Engineer: Our target, a KOW domain-containing protein, mixes greasy strands with charged loops. An antibody Fv has to bury the former without stranding the charges or backbone groups that give up their water. I number each chain sequentially.

The target is MKSLEETVRKLIKYVCLKKGDRVRITDGRFAGSEGTILAIGKLLIVRLPLSPKNLFVVVSRDEIELV

The starting Fv is VH: EVQLVESGGGLVQPGGSLRLSCAASGFTISEYAMHWVRQAPGKGLEWVASIYPLNDKKYYADSVKGRFTISADTSKNTAYLQMNSLRAEDTAVYYCARFFVDIERDILNGLDYWGQGTLVTVSS VL: DIQMTQSPSSLSASVGDRVTITCRASQSIDNFLAWYQQKPGKAPKLLIYSADDLESGVPSRFSGSRSGTDFTLTISSLQPEDFATYYCQQYNFPPFTFGQGTKVEIK

The two are predicted to dock like this:
Amino acid sequence: MKSLEETVRKLIKYVCLKKGDRVRITDGRFAGSEGTILAIGKLLIVRLPLSPKNLFVVVSRDEIELV
Amino acid sequence: EVQLVESGGGLVQPGGSLRLSCAASGFTISEYAMHWVRQAPGKGLEWVASIYPLNDKKYYADSVKGRFTISADTSKNTAYLQMNSLRAEDTAVYYCARFFVDIERDILNGLDYWGQGTLVTVSS
Amino acid sequence: DIQMTQSPSSLSASVGDRVTITCRASQSIDNFLAWYQQKPGKAPKLLIYSADDLESGVPSRFSGSRSGTDFTLTISSLQPEDFATYYCQQYNFPPFTFGQGTKVEIK
């Protein structure tokens, strides 16, 4: 039952994200950085506004939070 | 001019190791994802591994997990595939390829540039 | 894991024919599908990305389409240089699986 609740919660998170959403990276080298979702699948591609170039990272849903 | 040059292929016995290199020019590999794709003689394409160098995310096909390691050295603009515990079924031409993201248009373009491949033969 | 079922595995056609190759994903991959052409002894070449977008420099006789999880590559009028093997690949999430290929031969 607890495992099912965690699965449902994770599924709801996947469904609620969309391209263009603003997110913050929560883990790794870029923790605290904010960016914009470019692509959504089981993994996310997030554009980071790094000067002088826009760069992207690949993250899981567990590594971001909505801003 | 974008170019990818694979090297490090050769003949090796089962259980042996090889390290493949993919030297990139005309672009900076940390701004892209890099893939290894192999093709056994007379067979189709098989995705092997991917790396997103900027945040060091790595993904592997089940057939190579635990045996192969993808890496990148951004200072040398080169991706690597360390292949350990090689088996006869690993015999293939190994291609490296660039995964293009058009950041200006927010489009994912797939594998837009490929090297010419390096042959790995695993035979006793 | 996503399976990409490509059909037919081979076909014979004449110059000028309309050729259709299909690829089915075992689950949703959105539009994250590419088509590649490979000639003997050469690396694959990207033709179509995002299911229906033509890569720069690719002739307009090539087109792609999507219906749900079914994807189609069409060559409207086959040319001599189009005899090759064609692969689809999903790139929505790992494993980034290829179809098994379609060999197009001269009749």

Analyst: Every structure and change in binding here is computed, not measured. Each candidate is compared with the parent, the best design so far. The starting Fv has no reliable modelled placement on the target.

Engineer: Is light-chain P94L, in CDR-L3, predicted to be tolerated without loss of affinity?

Analyst: No, predicted affinity falls. Leucine frees a backbone that proline restrains, but neither version docks convincingly, so contacts cannot explain the loss. Pro94 stays.

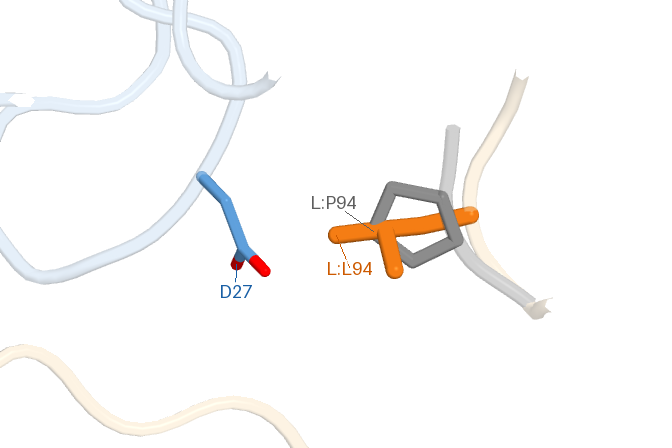
Light-chain P94L near target Asp27, with the old binder laid onto the new pose; close-ups show the old side chain gray, the new one orange and target residues blue. Each close-up shows one of several predicted models, with close polar atoms joined by dashes; only those that persist from model to model count as bonds in the text.

Engineer: Is heavy-chain K57N+I103S likely to make the binder stickier?

Analyst: No, likely less sticky. It removes a positive charge from CDR-H2 and a hydrophobic side chain from CDR-H3. The placement remains uncertain and the two effects cannot be separated. Neither mutation is kept.

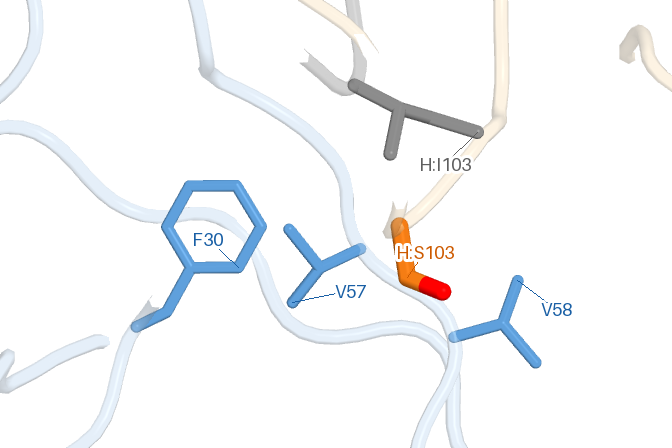
Heavy-chain I103S near target Phe30, Val57 and Val58, with the old binder laid onto the new pose.

Engineer: Is predicted binding stronger or weaker with heavy-chain I103W?

Analyst: Weaker. A large aromatic ring still gives no dependable pose, so I can only infer that hydrophobic bulk alone is not enough here.

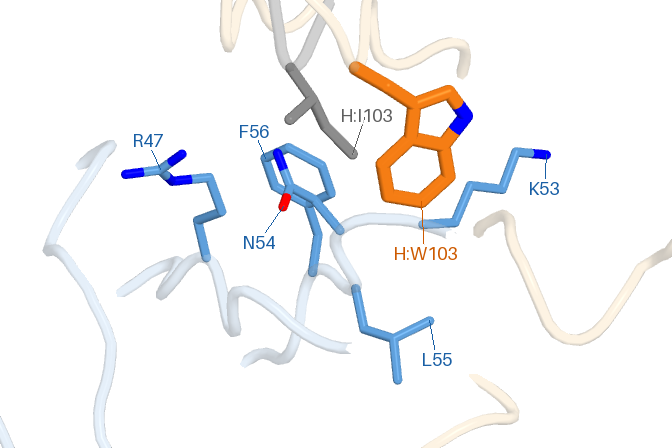
Heavy-chain I103W with target Arg47, Asn54, Leu55 and Phe56.

Engineer: In your view, does heavy-chain L54V make the binder stick better?

Analyst: No, it makes predicted binding worse. Valine shortens this CDR-H2 side chain and branches next to the backbone. With both placements unresolved, I have no lost contact to point to. Leu54 stays.

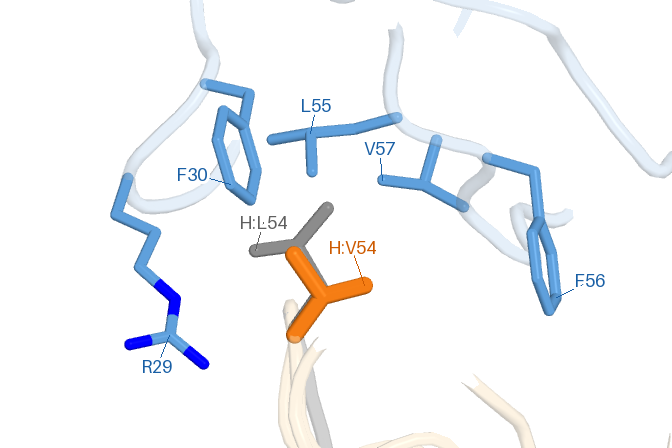
Heavy-chain L54V with target Arg29, Phe30, Leu55 and Val57.

Engineer: Is heavy-chain I103L tolerated without loss of affinity?

Analyst: Yes, and predicted affinity even improves. A credible pose emerges, with Leu103 against target Arg47, Asn54, Leu55 and Phe56. Leucine is an isomer of isoleucine, so shape presumably matters more than added greasiness. This becomes the parent.

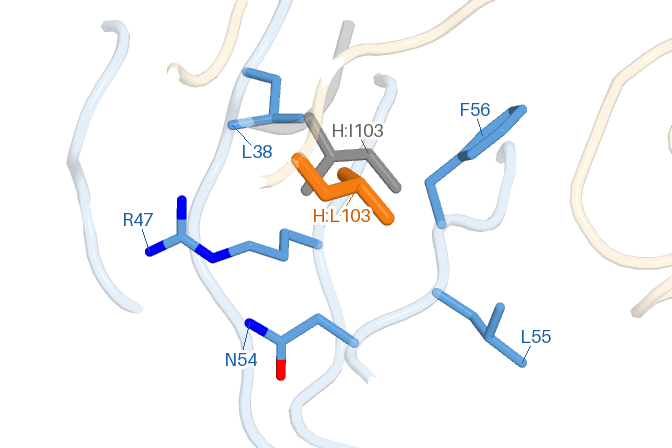
Heavy-chain I103L with target Leu38, Arg47, Asn54, Leu55 and Phe56.

Engineer: Is heavy-chain L54Y likely to make it stickier?

Analyst: No, likely less sticky. Leu54 nestles against target Phe30, Leu55 and Val57, and its backbone hydrogen-bonds to target Arg29. Tyrosine keeps all of that except Val57. Heavy-chain Glu31 also loses target Leu55, while heavy-chain Pro53 and Asp106 pick up target Phe56 and Arg47. The ring seems to fit this hydrophobic patch less well, so we keep leucine.

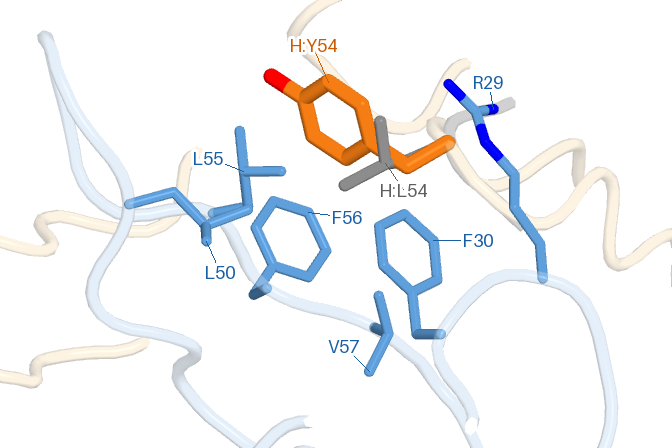
Heavy-chain L54Y with target Arg29, Phe30, Leu55 and Val57.

Engineer: Stronger or weaker for heavy-chain A33Q?

Analyst: Much weaker, in the prediction. Ala33, in CDR-H1, only grazes target Phe56, and with glutamine the pose is no longer trustworthy. A long polar side chain may lack room beside that ring. Alanine stays.

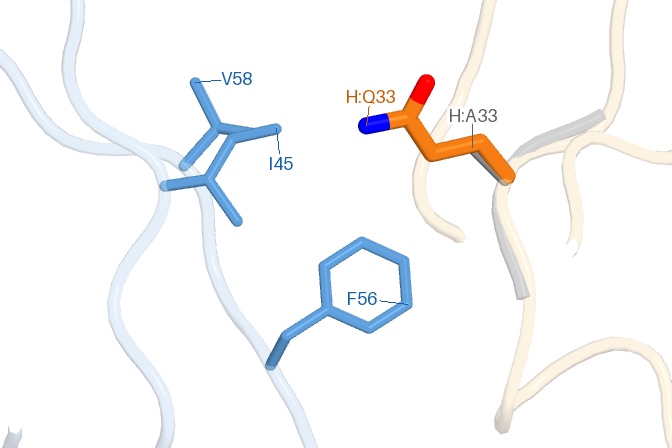
Heavy-chain A33Q near target Ile45, Phe56 and Val58, with the variant laid onto the earlier design's pose.

Engineer: Does heavy-chain N55V help it stick?

Analyst: No, predicted binding gets far worse. Asn55, in CDR-H2, rests on target Phe30 and Val57 and hydrogen-bonds to the backbone of target Val58. Valine's side chain cannot make that bond, and the docking becomes uncertain. Despite the greasy neighbours, this spot appears to need a polar group, so Asn55 remains.

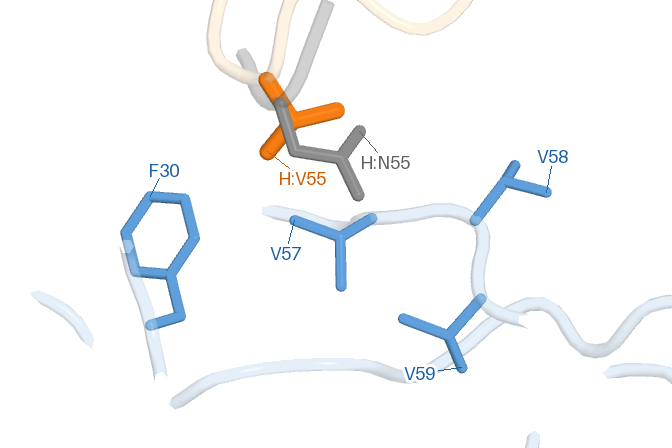
Heavy-chain N55V near target Phe30, Val57 and Val58, with the variant laid onto the earlier design's pose.

Engineer: Is heavy-chain Y59G tolerated?

Analyst: No, affinity is predicted to drop. Tyr59, in CDR-H2, covers target Leu43 and Val58. Glycine removes that cover and loosens the backbone, either of which could explain why no clear pose survives. We keep tyrosine.

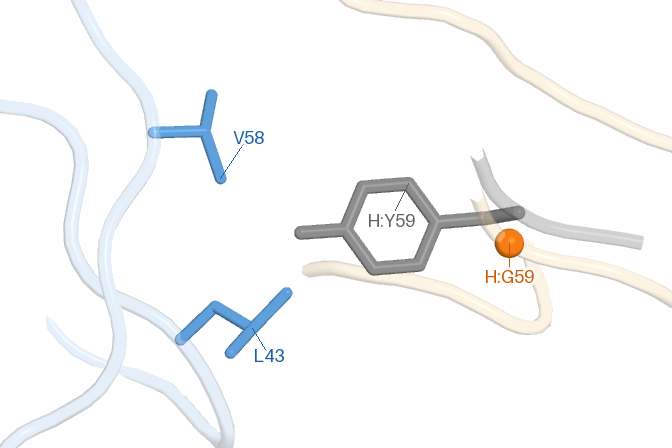
Heavy-chain Y59G with target Leu43 and Val58.

Engineer: Is heavy-chain Y32V+L103V likely to be stickier?

Analyst: Yes, likely stickier. Position 32, in CDR-H1, just brushes target Phe56 either way. Val103 keeps all four of leucine's partners, adds target Leu38 and makes a backbone hydrogen bond to target Arg47. A shorter side chain may let CDR-H3 settle closer, but neither mutation appears alone, so the credit belongs to the pair. Both enter the parent.

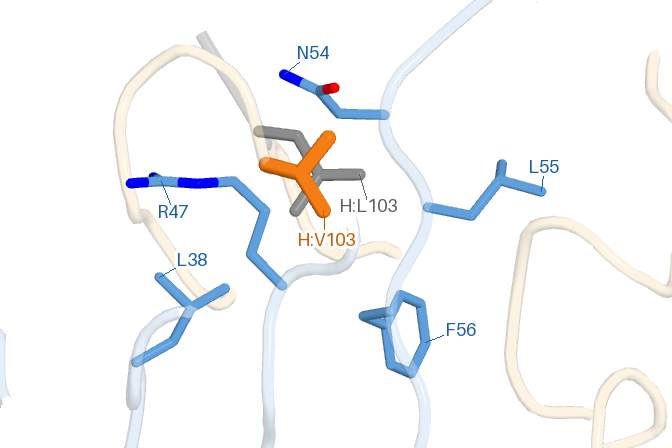
Heavy-chain L103V with target Leu38, Arg47, Asn54, Leu55 and Phe56.

Engineer: Which word fits light-chain F93E, stronger or weaker?

Analyst: Neither; predicted binding is about equal. Phe93, in CDR-L3, leans on target Lys42, and glutamate does the same without forming a salt bridge. Heavy-chain Lys57 slips off target Val58. In this pose the ring seems to contribute little, but with nothing gained the parent stands.

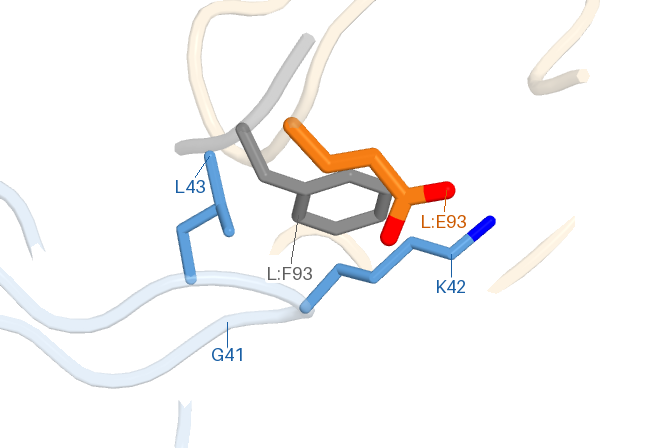
Light-chain F93E with target Gly41, Lys42 and Leu43.

Engineer: Would you expect heavy-chain N55M to stick better?

Analyst: No, I expect far worse binding. Methionine is flexible and could in principle cover target Phe30 and Val57, yet the pose becomes unreliable. Like valine, it cannot replace asparagine's hydrogen bond to the target Val58 backbone, which strengthens the case for keeping that amide.

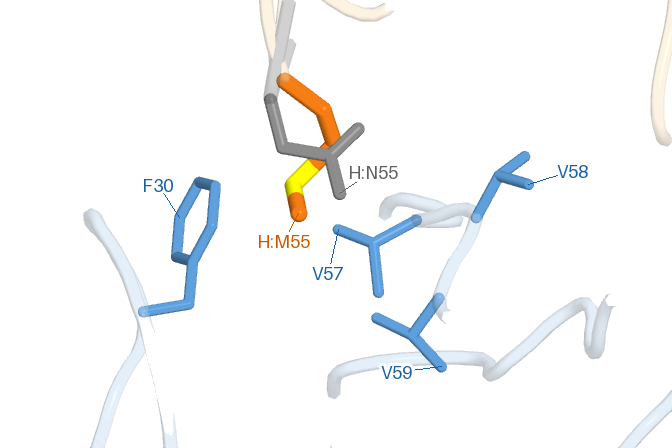
Heavy-chain N55M with target Phe30, Val57 and Val58.

Engineer: Can the binder take heavy-chain L54I without losing affinity?

Analyst: No, the predicted loss is large. Isoleucine keeps the backbone bond to target Arg29 and still touches target Phe30, Leu55 and Val57, so the contacts do not explain it. With valine and tyrosine also faring worse, I infer a preference for leucine's particular shape. Leu54 stays.

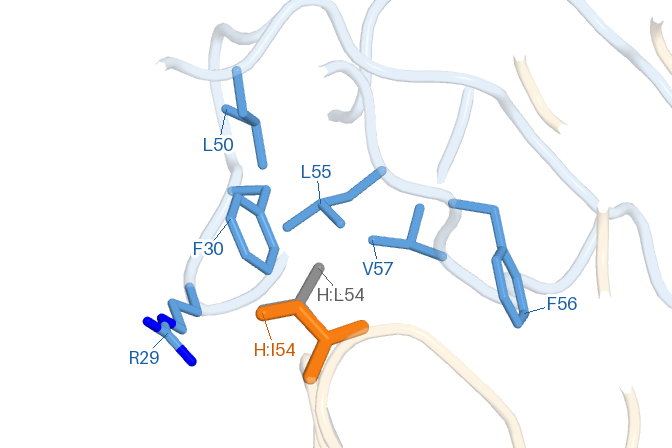
Heavy-chain L54I with target Arg29, Phe30, Leu55 and Val57.

Engineer: Is light-chain P95I likely to make it stickier?

Analyst: Yes, likely much stickier. Neither proline nor isoleucine at this CDR-L3 position keeps steady contact with the target; the changes come around it. Light-chain Gln27 gains a hydrogen bond to target Lys42, light-chain Phe32 meets target Ile40, and light-chain Asn92 meets target Gly41. Light-chain Phe93 stops leaning on target Lys42. Removing proline's constraint plausibly lets the loop reshape against the target. This is the new parent.

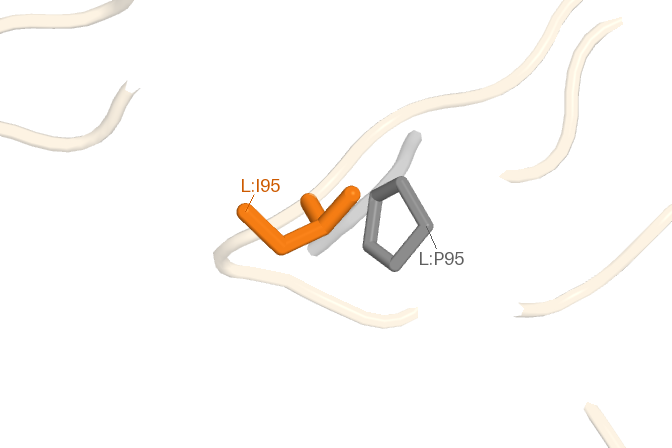
Light-chain P95I, with no target residue close enough to be drawn.

Engineer: Stronger or weaker with light-chain F93H?

Analyst: Predicted to be much weaker. In this parent, Phe93 lies among target Ala39, Ile40, Gly41, Leu43, Leu44, Ile45 and Val58, and pairs backbone to backbone with target Lys42 and Leu43. Histidine retains only Ile45. Light-chain Gln27 also loses its bond to target Lys42, though light-chain Phe32 gains target Ala39. A smaller, polar ring probably suits this hydrophobic pocket poorly. Glutamate was tolerated here before P95I, when the position had little to touch, so tolerance may not survive a change next door. Phe93 stays.

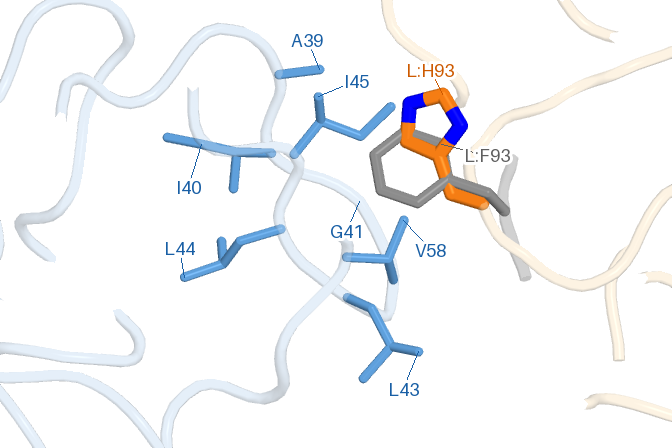
Light-chain F93H with target Ala39, Ile40, Leu43, Ile45 and Val58.

Engineer: Does heavy-chain N55V+D106L improve its hold on the target?

Analyst: No, it makes predicted binding far worse. Val55 still touches target Phe30 and Val57 but lacks the bond to the target Val58 backbone, which heavy-chain Lys57 now takes up. In CDR-H3, Leu106 keeps target Leu38 but trades aspartate's salt bridge with target Arg47 for packing and a backbone hydrogen bond with target Lys19. Heavy-chain Leu54 loses target Val57, and heavy-chain Tyr59 and light-chain Phe93 lose target Val58. N55V alone was very costly in an earlier parent, so the effect of D106L is unclear. Neither is kept.

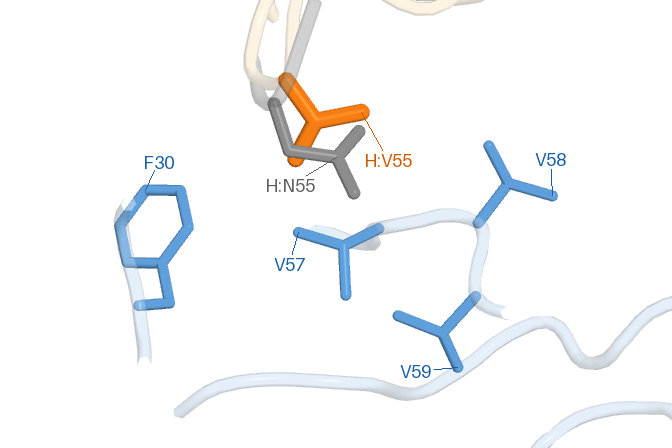
Heavy-chain N55V with target Phe30, Val57 and Val58.

Engineer: Is heavy-chain K57E tolerated without loss of affinity?

Analyst: No, predicted affinity declines. Lys57 lies across target Val58 and forms a salt bridge with target Glu63. Glutamate puts a negative charge beside that negative charge, and heavy-chain Tyr59 and light-chain Phe93 both come off target Val58. Repulsion probably disturbs the neighbouring packing. Lysine stays.

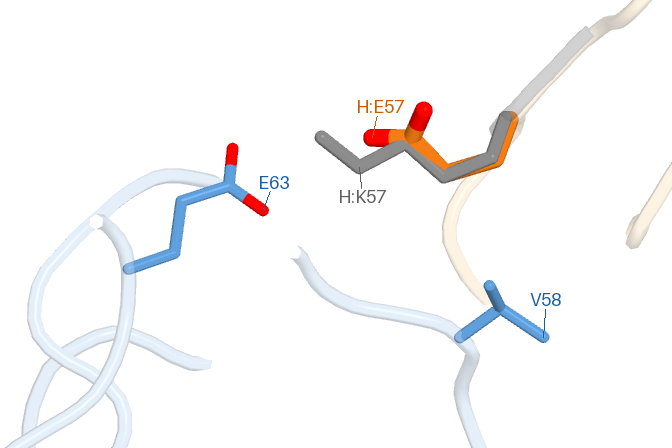
Heavy-chain K57E with target Val58 and Glu63.

Engineer: Which design comes out best overall?

Analyst: The one carrying heavy-chain Y32V+I103V and light-chain P95I. It is predicted to bind far better than the start, with a confidently modelled interface.

Its sequence is VH: EVQLVESGGGLVQPGGSLRLSCAASGFTISEVAMHWVRQAPGKGLEWVASIYPLNDKKYYADSVKGRFTISADTSKNTAYLQMNSLRAEDTAVYYCARFFVDVERDILNGLDYWGQGTLVTVSS VL: DIQMTQSPSSLSASVGDRVTITCRASQSIDNFLAWYQQKPGKAPKLLIYSADDLESGVPSRFSGSRSGTDFTLTISSLQPEDFATYYCQQYNFPIFTFGQGTKVEIK

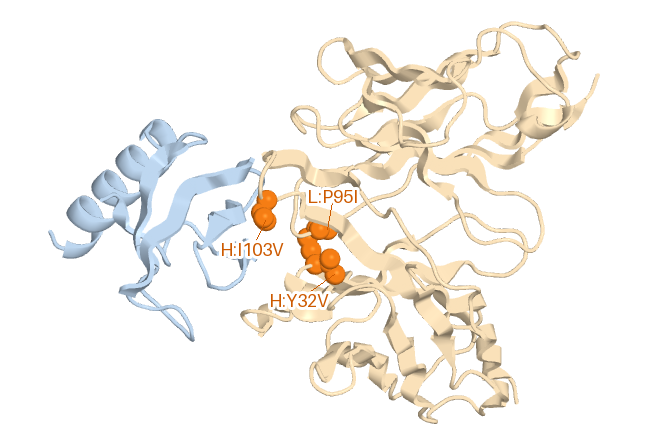
The whole final complex, with the target pale blue, the binder pale orange and side chains that differ from the start as orange spheres.

Engineer: So what does this target want from a binder?

Analyst: The predictions favor closely fitted hydrophobic side chains on its strands, with polar partners placed among them. In heavy-chain CDR-H2, that means Leu54 against target Phe30, Leu55 and Val57, the Asn55 amide on the target Val58 backbone, positive Lys57 facing target Glu63, and aromatic Tyr59 over target Leu43 and Val58. In heavy-chain CDR-H3, they favor a compact aliphatic residue at 103 beside target Leu55 and Phe56, with valine alongside Val32 in the best design. Heavy-chain Asp106 and Glu31 pair with target Arg47 and Lys53, though neither is tested alone. In the light chain, they favor isoleucine over proline at 95, with Phe93 filling the pocket around target Ile40, Leu43 and Ile45.

On the heavy chain, they argue against glutamine at 33, valine, isoleucine or tyrosine at 54, nonpolar replacements at 55, a negative charge at 57, glycine at 59 and tryptophan at 103. On the light chain, they disfavor leucine at 94, at least in the starting design, and a polar ring at 93 once that position sits in the pocket.